Reshaping an antibody against a Hirschia protein

Our starting design is an antibody Fv set against a loop and the following helix of a secreted protein-like protein from Hirschia, possibly just one domain of it. All structures and binding verdicts here come from computation, not experiment.

Target sequence: MRYSFKAIQRSLVFSTLAAASIFITANAQQLSADQSLTIKRDLAGVLGEVHYIRTLCNGSKDQYWRNFMSDFLKHEAISQQRKSLFTAAFNRGYKFQSQRLSRCDSKVAILEVTLASKGRRMAESIAAQYMN

Starting design, numbered sequentially along each chain: VH: DVQLQESGPSLVKPSQTLSLTCSVTGDSVSRSFWSWIRKFPGNRLEYMGYVLIEGFTSYNPSLKSRISITRDTSKNQYYLDLNSVTTEDTATYYCANGWDQYWGQGTLVTVSA VL: DIVLTQSPATLSVTPGNSVSLSCRASQSVGNNLHWYQQKSHESPRLLIKAASTLESGIPSRFSGSGSGTDFTLSINSVETEDFGMYFCQQDGSIPETFGGGTKLEIK

Co-folded model of the target and the binder:
Amino acid sequence: MRYSFKAIQRSLVFSTLAAASIFITANAQQLSADQSLTIKRDLAGVLGEVHYIRTLCNGSKDQYWRNFMSDFLKHEAISQQRKSLFTAAFNRGYKFQSQRLSRCDSKVAILEVTLASKGRRMAESIAAQYMN
Amino acid sequence: DVQLQESGPSLVKPSQTLSLTCSVTGDSVSRSFWSWIRKFPGNRLEYMGYVLIEGFTSYNPSLKSRISITRDTSKNQYYLDLNSVTTEDTATYYCANGWDQYWGQGTLVTVSA
Amino acid sequence: DIVLTQSPATLSVTPGNSVSLSCRASQSVGNNLHWYQQKSHESPRLLIKAASTLESGIPSRFSGSGSGTDFTLSINSVETEDFGMYFCQQDGSIPETFGGGTKLEIK
Repeated sequence: MRYSFKAIQRSLVFSTLAAASIFITANAQQLSADQSLTIKRDLAGVLGEVHYIRTLCNGSKDQYWRNFMSDFLKHEAISQQRKSLFTAAFNRGYKFQSQRLSRCDSKVAILEVTLASKGRRMAESIAAQYMN
Repeated sequence: DVQLQESGPSLVKPSQTLSLTCSVTGDSVSRSFWSWIRKFPGNRLEYMGYVLIEGFTSYNPSLKSRISITRDTSKNQYYLDLNSVTTEDTATYYCANGWDQYWGQGTLVTVSA
Repeated sequence: DIVLTQSPATLSVTPGNSVSLSCRASQSVGNNLHWYQQKSHESPRLLIKAASTLESGIPSRFSGSGSGTDFTLSINSVETEDFGMYFCQQDGSIPETFGGGTKLEIK
């Protein structure tokens, strides 16, 4: 079954609309199963981090990144074990930032852009694994 | 205990590049935010910019064409480069950490012929 | 750029009296307003963060209030060690900016 990452990539691009271009020539080499799982778990963590930042700055009604996480789980959590692993990573990322950030200030806004760029690179790496 | 220490020249000629180093102990420059701030004669403070995780930077737009803030995680240092200086860049330069709760002692840089 | 206007520029006070220092922002900064003290030959010292949160190790005679555009630093019963420069700083908008300062001096 072919997964669609276009919705994830479009949303990440929208979130980084004004971001400075970081040109990274992605190496499209094949990832091992362990490397692929690690990148997916790390992406879930980043989604948790940016979800906290969005709720901090825009209020709890902003579910933009959590909706990404829901779509990510639907396509990538093919077992209850994987669902639990990715959900735990998301929750750890959220908690990590909630313990550090209490105000929506200019540094927090830049941090969201930085983390969104990191997440986009991870999503591109995951998408490269689906050769079709 | 986080400590920051500025170092570099105290005298720079116009049109040259002003280069300063901030040496950090008690925290890693690979984490958090690392800032440069300057104080002009007459007590006016200016926030110059910072570097953060993944090497991202944010610069004061008034300096954007002239400023560069970089870091070396192996030396636990971060740097200010300010190009094409004029006498109006004469100031005391401070490095600062996080949400600017830890400051270096400051270093006076004079730009003159 | 958000302009922070501090008033008065100089405030003369007899030790033991209380004072208030004003910082007014040209646009709302929410609670993203901080207060620093700078004594001669020293680096700035953070006193109050986020409009009203007292920094660890700062005497309780210091307090901050306000939000949006109007902010106040209060010093209850000024001590001789309190004389020096006071700056407000906003980090709600880029570039982060500082006020012009208030000099607190002995009357």

The light chain meets the target's loop around Arg103 and the start of the helix at Ser106. Heavy-chain aromatic residues gather around target Lys107, while CDR-H2 lies along the helix from Ile110 to Leu115. Each mutant is made from the running best, initially this design, and compared with it.

What happens with light-chain N32D, in CDR-L1? The mutant is far inferior by the score. Asn32 hydrogen-bonds to target Arg103 and the Cys104 backbone and rests against Asp105, whereas the mutant has no reliable pose. Aspartate cannot donate a hydrogen bond as the amide can, and its charge may clash with Asp105.

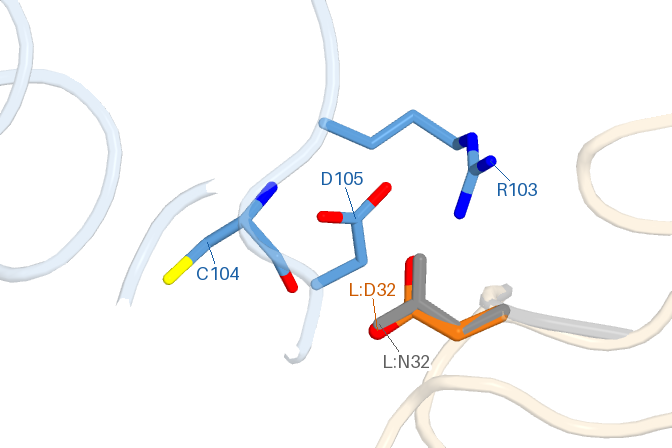
Light-chain N32D overlaid on the earlier pose by target Arg103, Cys104 and Asp105, with the old side chain gray, the new orange and target residues blue. In every panel, a dashed line is a polar contact in that particular model; a bond that most other predictions lack is treated as absent in the text.

How do heavy-chain L52A and F56H, in CDR-H2, fare with light-chain N32Y? They are predicted to destabilize the complex greatly, leaving its arrangement uncertain. Leu52 covers target Ile110 and Leu111, and Phe56 covers Thr114. Reduced nonpolar cover or a ring replacing the Asn32 amide could be responsible.

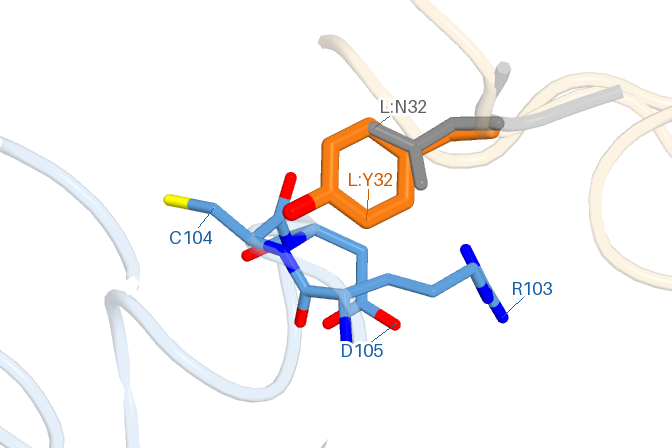
Light-chain N32Y overlaid on the earlier pose by target Arg103, Cys104 and Asp105.

What about heavy-chain S58Y, also in CDR-H2? The score is essentially unchanged, so the running best stays. Serine only grazes target Ile110, and tyrosine packs against it. Meanwhile light-chain Asp91 settles against target Asp105 and light-chain Ile94 leaves target Ser106, perhaps offsetting the added packing.

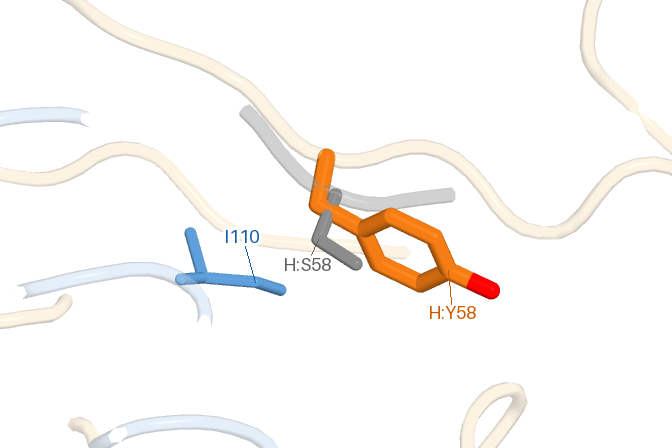
Heavy-chain S58Y beside target Ile110.

Suppose we combine heavy-chain L52G and D100K with light-chain N32L? Affinity is expected to fall sharply, and no dependable pose emerges. In CDR-H3, Asp100 forms a salt bridge with target Lys107, which lysine might repel. But the Leu52 side chain and Asn32 amide also disappear, so we cannot assign blame.

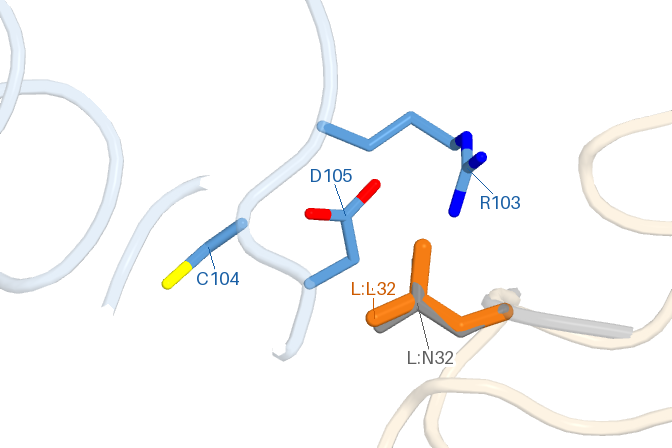
Light-chain N32L overlaid on the earlier pose by target Arg103, Cys104 and Asp105.

What do heavy-chain F56G and light-chain N32R and I94F do? This mutant is much inferior by the score and cannot be placed with confidence. Glycine removes the ring on target Thr114, arginine brings positive charge toward target Arg103, and phenylalanine may crowd the spot where CDR-L3's Ile94 meets target Ser106 and Ile110.

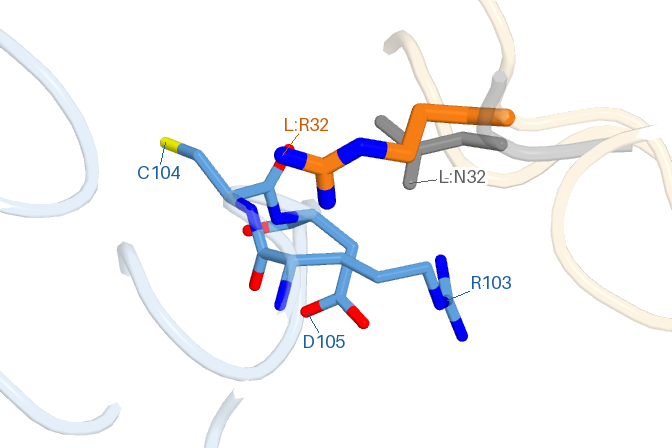
Light-chain N32R overlaid on the earlier pose by target Arg103, Cys104 and Asp105.

Where does heavy-chain S58G take us? It is predicted to destabilize the complex severely, with no trustworthy pose. Serine's faint contact with target Ile110 does not explain that. Since tyrosine is tolerated, glycine may simply make the backbone too flexible.

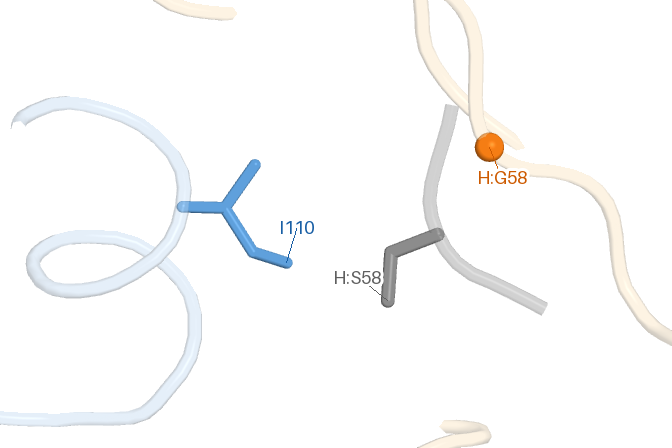
Heavy-chain S58G beside target Ile110.

How does heavy-chain E54D, in CDR-H2, compare? It is expected to reduce affinity, and its pose is uncertain. Glu54 lies against target Thr114 and forms a salt bridge with Arg121. Aspartate keeps the charge but is a carbon shorter, so reach probably matters.

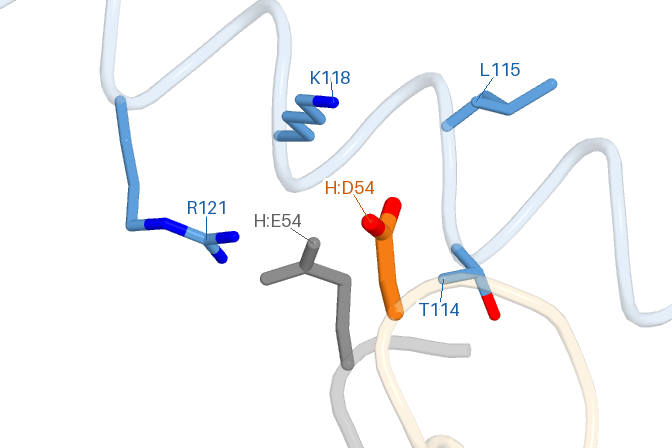
Heavy-chain E54D near target Thr114, Leu115, Lys118 and Arg121.

And heavy-chain D100L? It is superior by the score and becomes the running best. The salt bridge to target Lys107 goes, and leucine makes no lasting target contact, but the backbone of heavy-chain Gly98 now hydrogen-bonds to that lysine. The benefit may be indirect, through a better-seated CDR-H3.

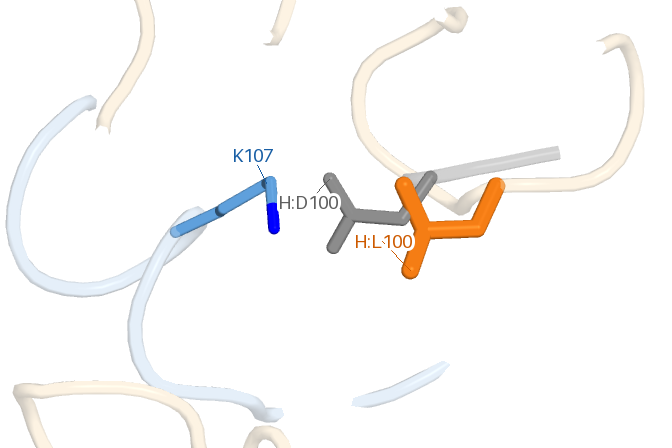
Heavy-chain D100L near target Lys107.

What follows from heavy-chain I53N and F56L with light-chain N32D? A large loss of affinity is predicted, with no settled pose. In CDR-H2, Ile53 packs against target Leu111, Thr114 and Leu115, a patch that polar asparagine should suit poorly. Leucine also replaces the ring on Thr114, though N32D, damaging by itself earlier, could suffice.

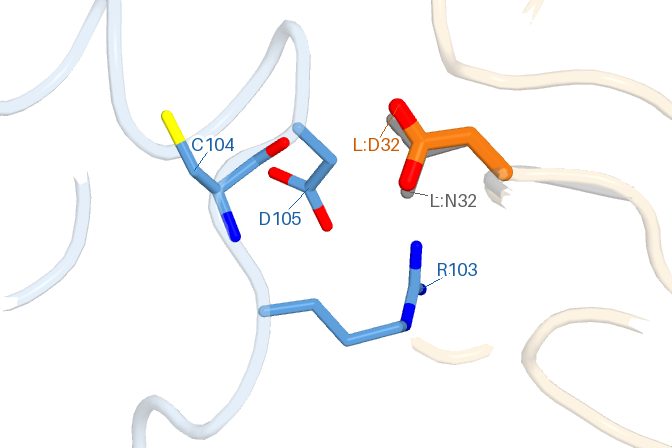
Light-chain N32D overlaid on the earlier pose by target Arg103, Cys104 and Asp105.

How about heavy-chain E54G and W99F with light-chain S93R? By the score this is far inferior, and its placement is unresolved. Glycine removes Glu54's current packing on target Lys118. In CDR-H3, Trp99 lies against target Leu101 and Lys107 and gives Asp105 a hydrogen bond that phenylalanine cannot. Arginine adds bulk where CDR-L3's Ser93 brushes target Ser106. Any of these could contribute.

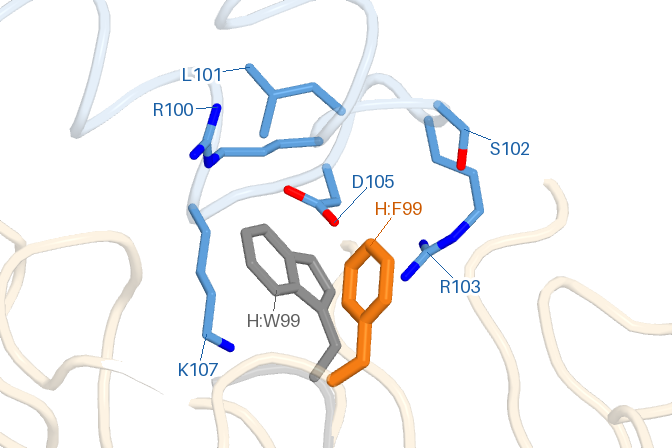
Heavy-chain W99F overlaid on the earlier pose by target Leu101, Asp105 and Lys107.

What does heavy-chain R31F, in CDR-H1, bring? It is predicted to stabilize the complex and is carried forward. Arginine skims target Phe96 and Arg100, and phenylalanine skims only Arg100, so contacts explain little. Removing a positive charge near Arg100 may help.

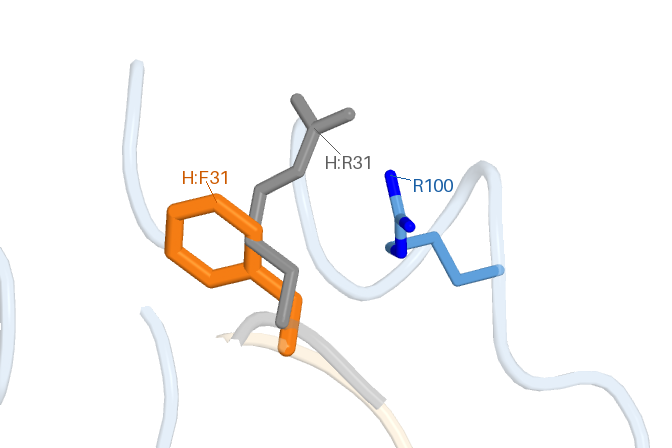
Heavy-chain R31F near target Arg100, with the old binder overlaid on the new pose.

What if heavy-chain F56V accompanies light-chain G92S, in CDR-L3? The pair is expected to enhance affinity, and both join the running best. Valine still packs against target Thr114, suggesting a ring is unnecessary. Serine, like glycine, scarcely meets target Ser106, and heavy-chain Glu54 loses its packing on target Lys118. These contacts explain neither the gain nor which replacement supplies it.

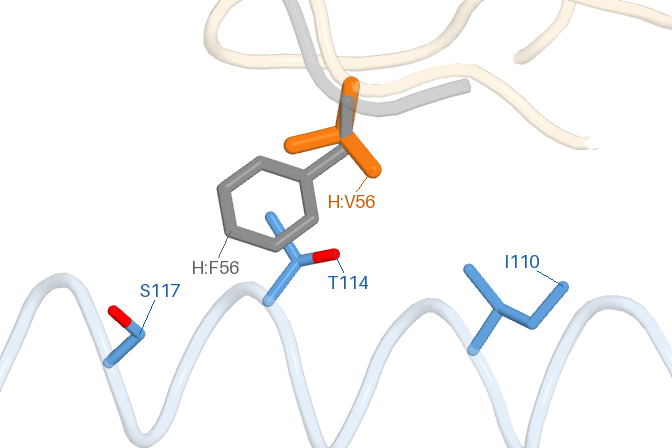
Heavy-chain F56V near target Ile110, Thr114 and Ser117.

How do heavy-chain E54K and light-chain E96Q fare? They are predicted to destabilize the complex greatly, and no convincing pose remains. Glu54 now forms salt bridges with target Lys118 and Arg121, and CDR-L3's Glu96 with target Lys107. Reversing one charge and neutralizing the other plausibly undoes these pairings, though we cannot separate the effects.

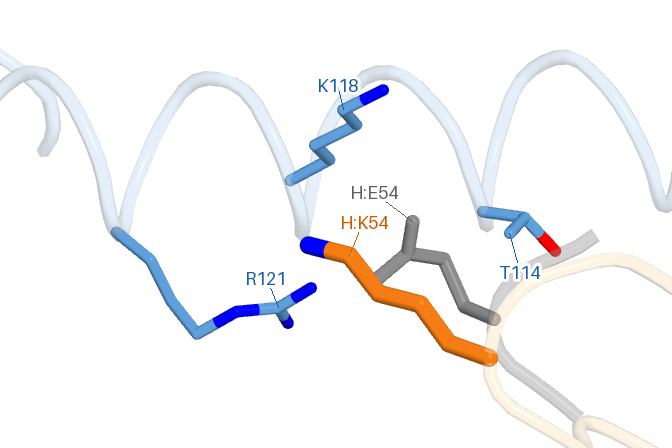
Heavy-chain E54K overlaid on the earlier pose by target Thr114, Lys118 and Arg121.

What comes of heavy-chain W99Y? It is inferior by the score and is set aside. Tyrosine keeps target Leu101 but trades Lys107 and Asp105 for packing on Arg103 and hydrogen bonds to the Ser102 and Arg103 backbone. Heavy-chain Asp27, Phe31 and Phe33 gain contacts with target Arg100, Phe96 and Leu111, respectively. However, heavy-chain Tyr47 loses target Lys107, heavy-chain Val56 loses Thr114, and light-chain Ala50 loses Arg103. The losses apparently weigh more.

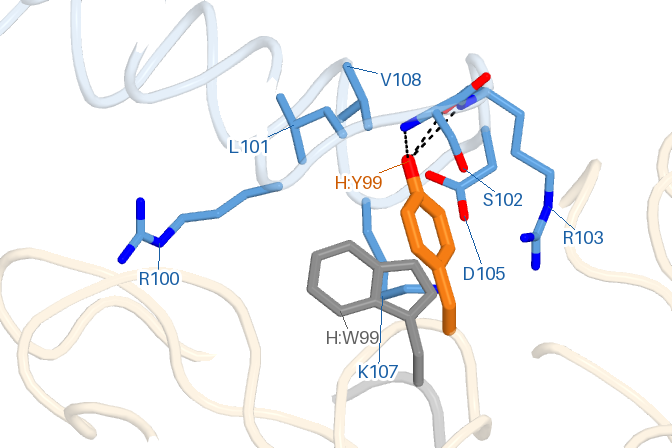
Heavy-chain W99Y among target Leu101, Ser102, Arg103, Asp105 and Lys107.

And if heavy-chain W99Y comes with heavy-chain L52D and light-chain N31S? This mutant is superior by the score and becomes the running best. Tyr99 engages the target loop as it did alone and also reaches Val108. Asp52 gives up leucine's packing, only grazing target Leu111 and Thr114, while in CDR-L1 Ser31 drops asparagine's faint contact with target Arg103. Heavy-chain Phe31 gains packing on target Phe96 and Arg100, and Phe33 on Leu101, although Tyr47 loses Lys107 and Ile53 loses Thr114 and Leu115. Since W99Y alone scores worse, one or both companions probably let the binder settle around the tyrosine.

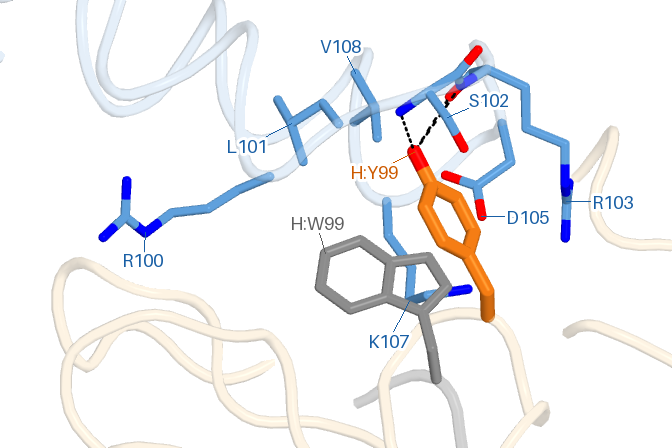
Heavy-chain W99Y among target Leu101, Ser102, Arg103 and Val108.

That mutant is the overall best, far superior to the start by the score, with a confidently predicted interface. It carries heavy-chain R31F, L52D, F56V, W99Y and D100L, and light-chain N31S and G92S.

Final design: VH: DVQLQESGPSLVKPSQTLSLTCSVTGDSVSFSFWSWIRKFPGNRLEYMGYVDIEGVTSYNPSLKSRISITRDTSKNQYYLDLNSVTTEDTATYYCANGYLQYWGQGTLVTVSA VL: DIVLTQSPATLSVTPGNSVSLSCRASQSVGSNLHWYQQKSHESPRLLIKAASTLESGIPSRFSGSGSGTDFTLSINSVETEDFGMYFCQQDSSIPETFGGGTKLEIK

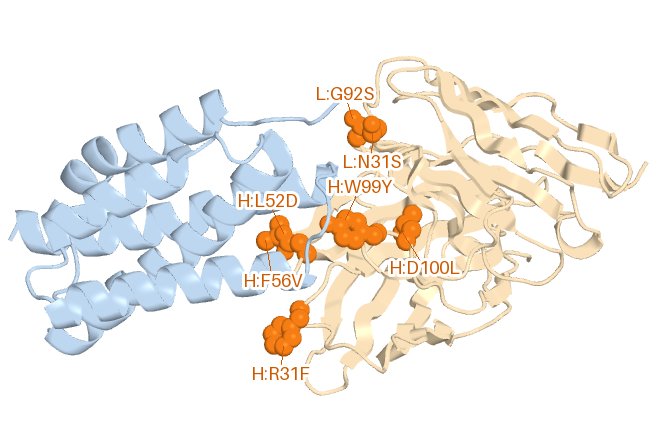
The whole final complex, with the target pale blue, the binder pale orange and side chains differing from the start as orange spheres.

So what does this target want? At its loop, the predictions favor light-chain Asn32 hydrogen-bonding to the Cys104 backbone, with light-chain His34 and Asp91 holding Arg103. Along its helix, they favor long acidic side chains, light-chain Glu96 for Lys107 and heavy-chain Glu54 for Lys118. Heavy-chain aromatics at 31, 33, 50 and 99 cover the target from Phe96 to Leu111, while light-chain Ile94 and heavy-chain Ile53 and Val56 supply nonpolar packing on Ile110, Leu111 and Thr114. Heavy-chain position 100 does better with leucine than aspartate, despite the lost salt bridge.

The predictions argue against aspartate at light-chain 32, where other replacements also score poorly but only appear in combinations. In the heavy chain, they discourage shortening Glu54, putting glycine at 58, and introducing Tyr99 without its accompanying replacements.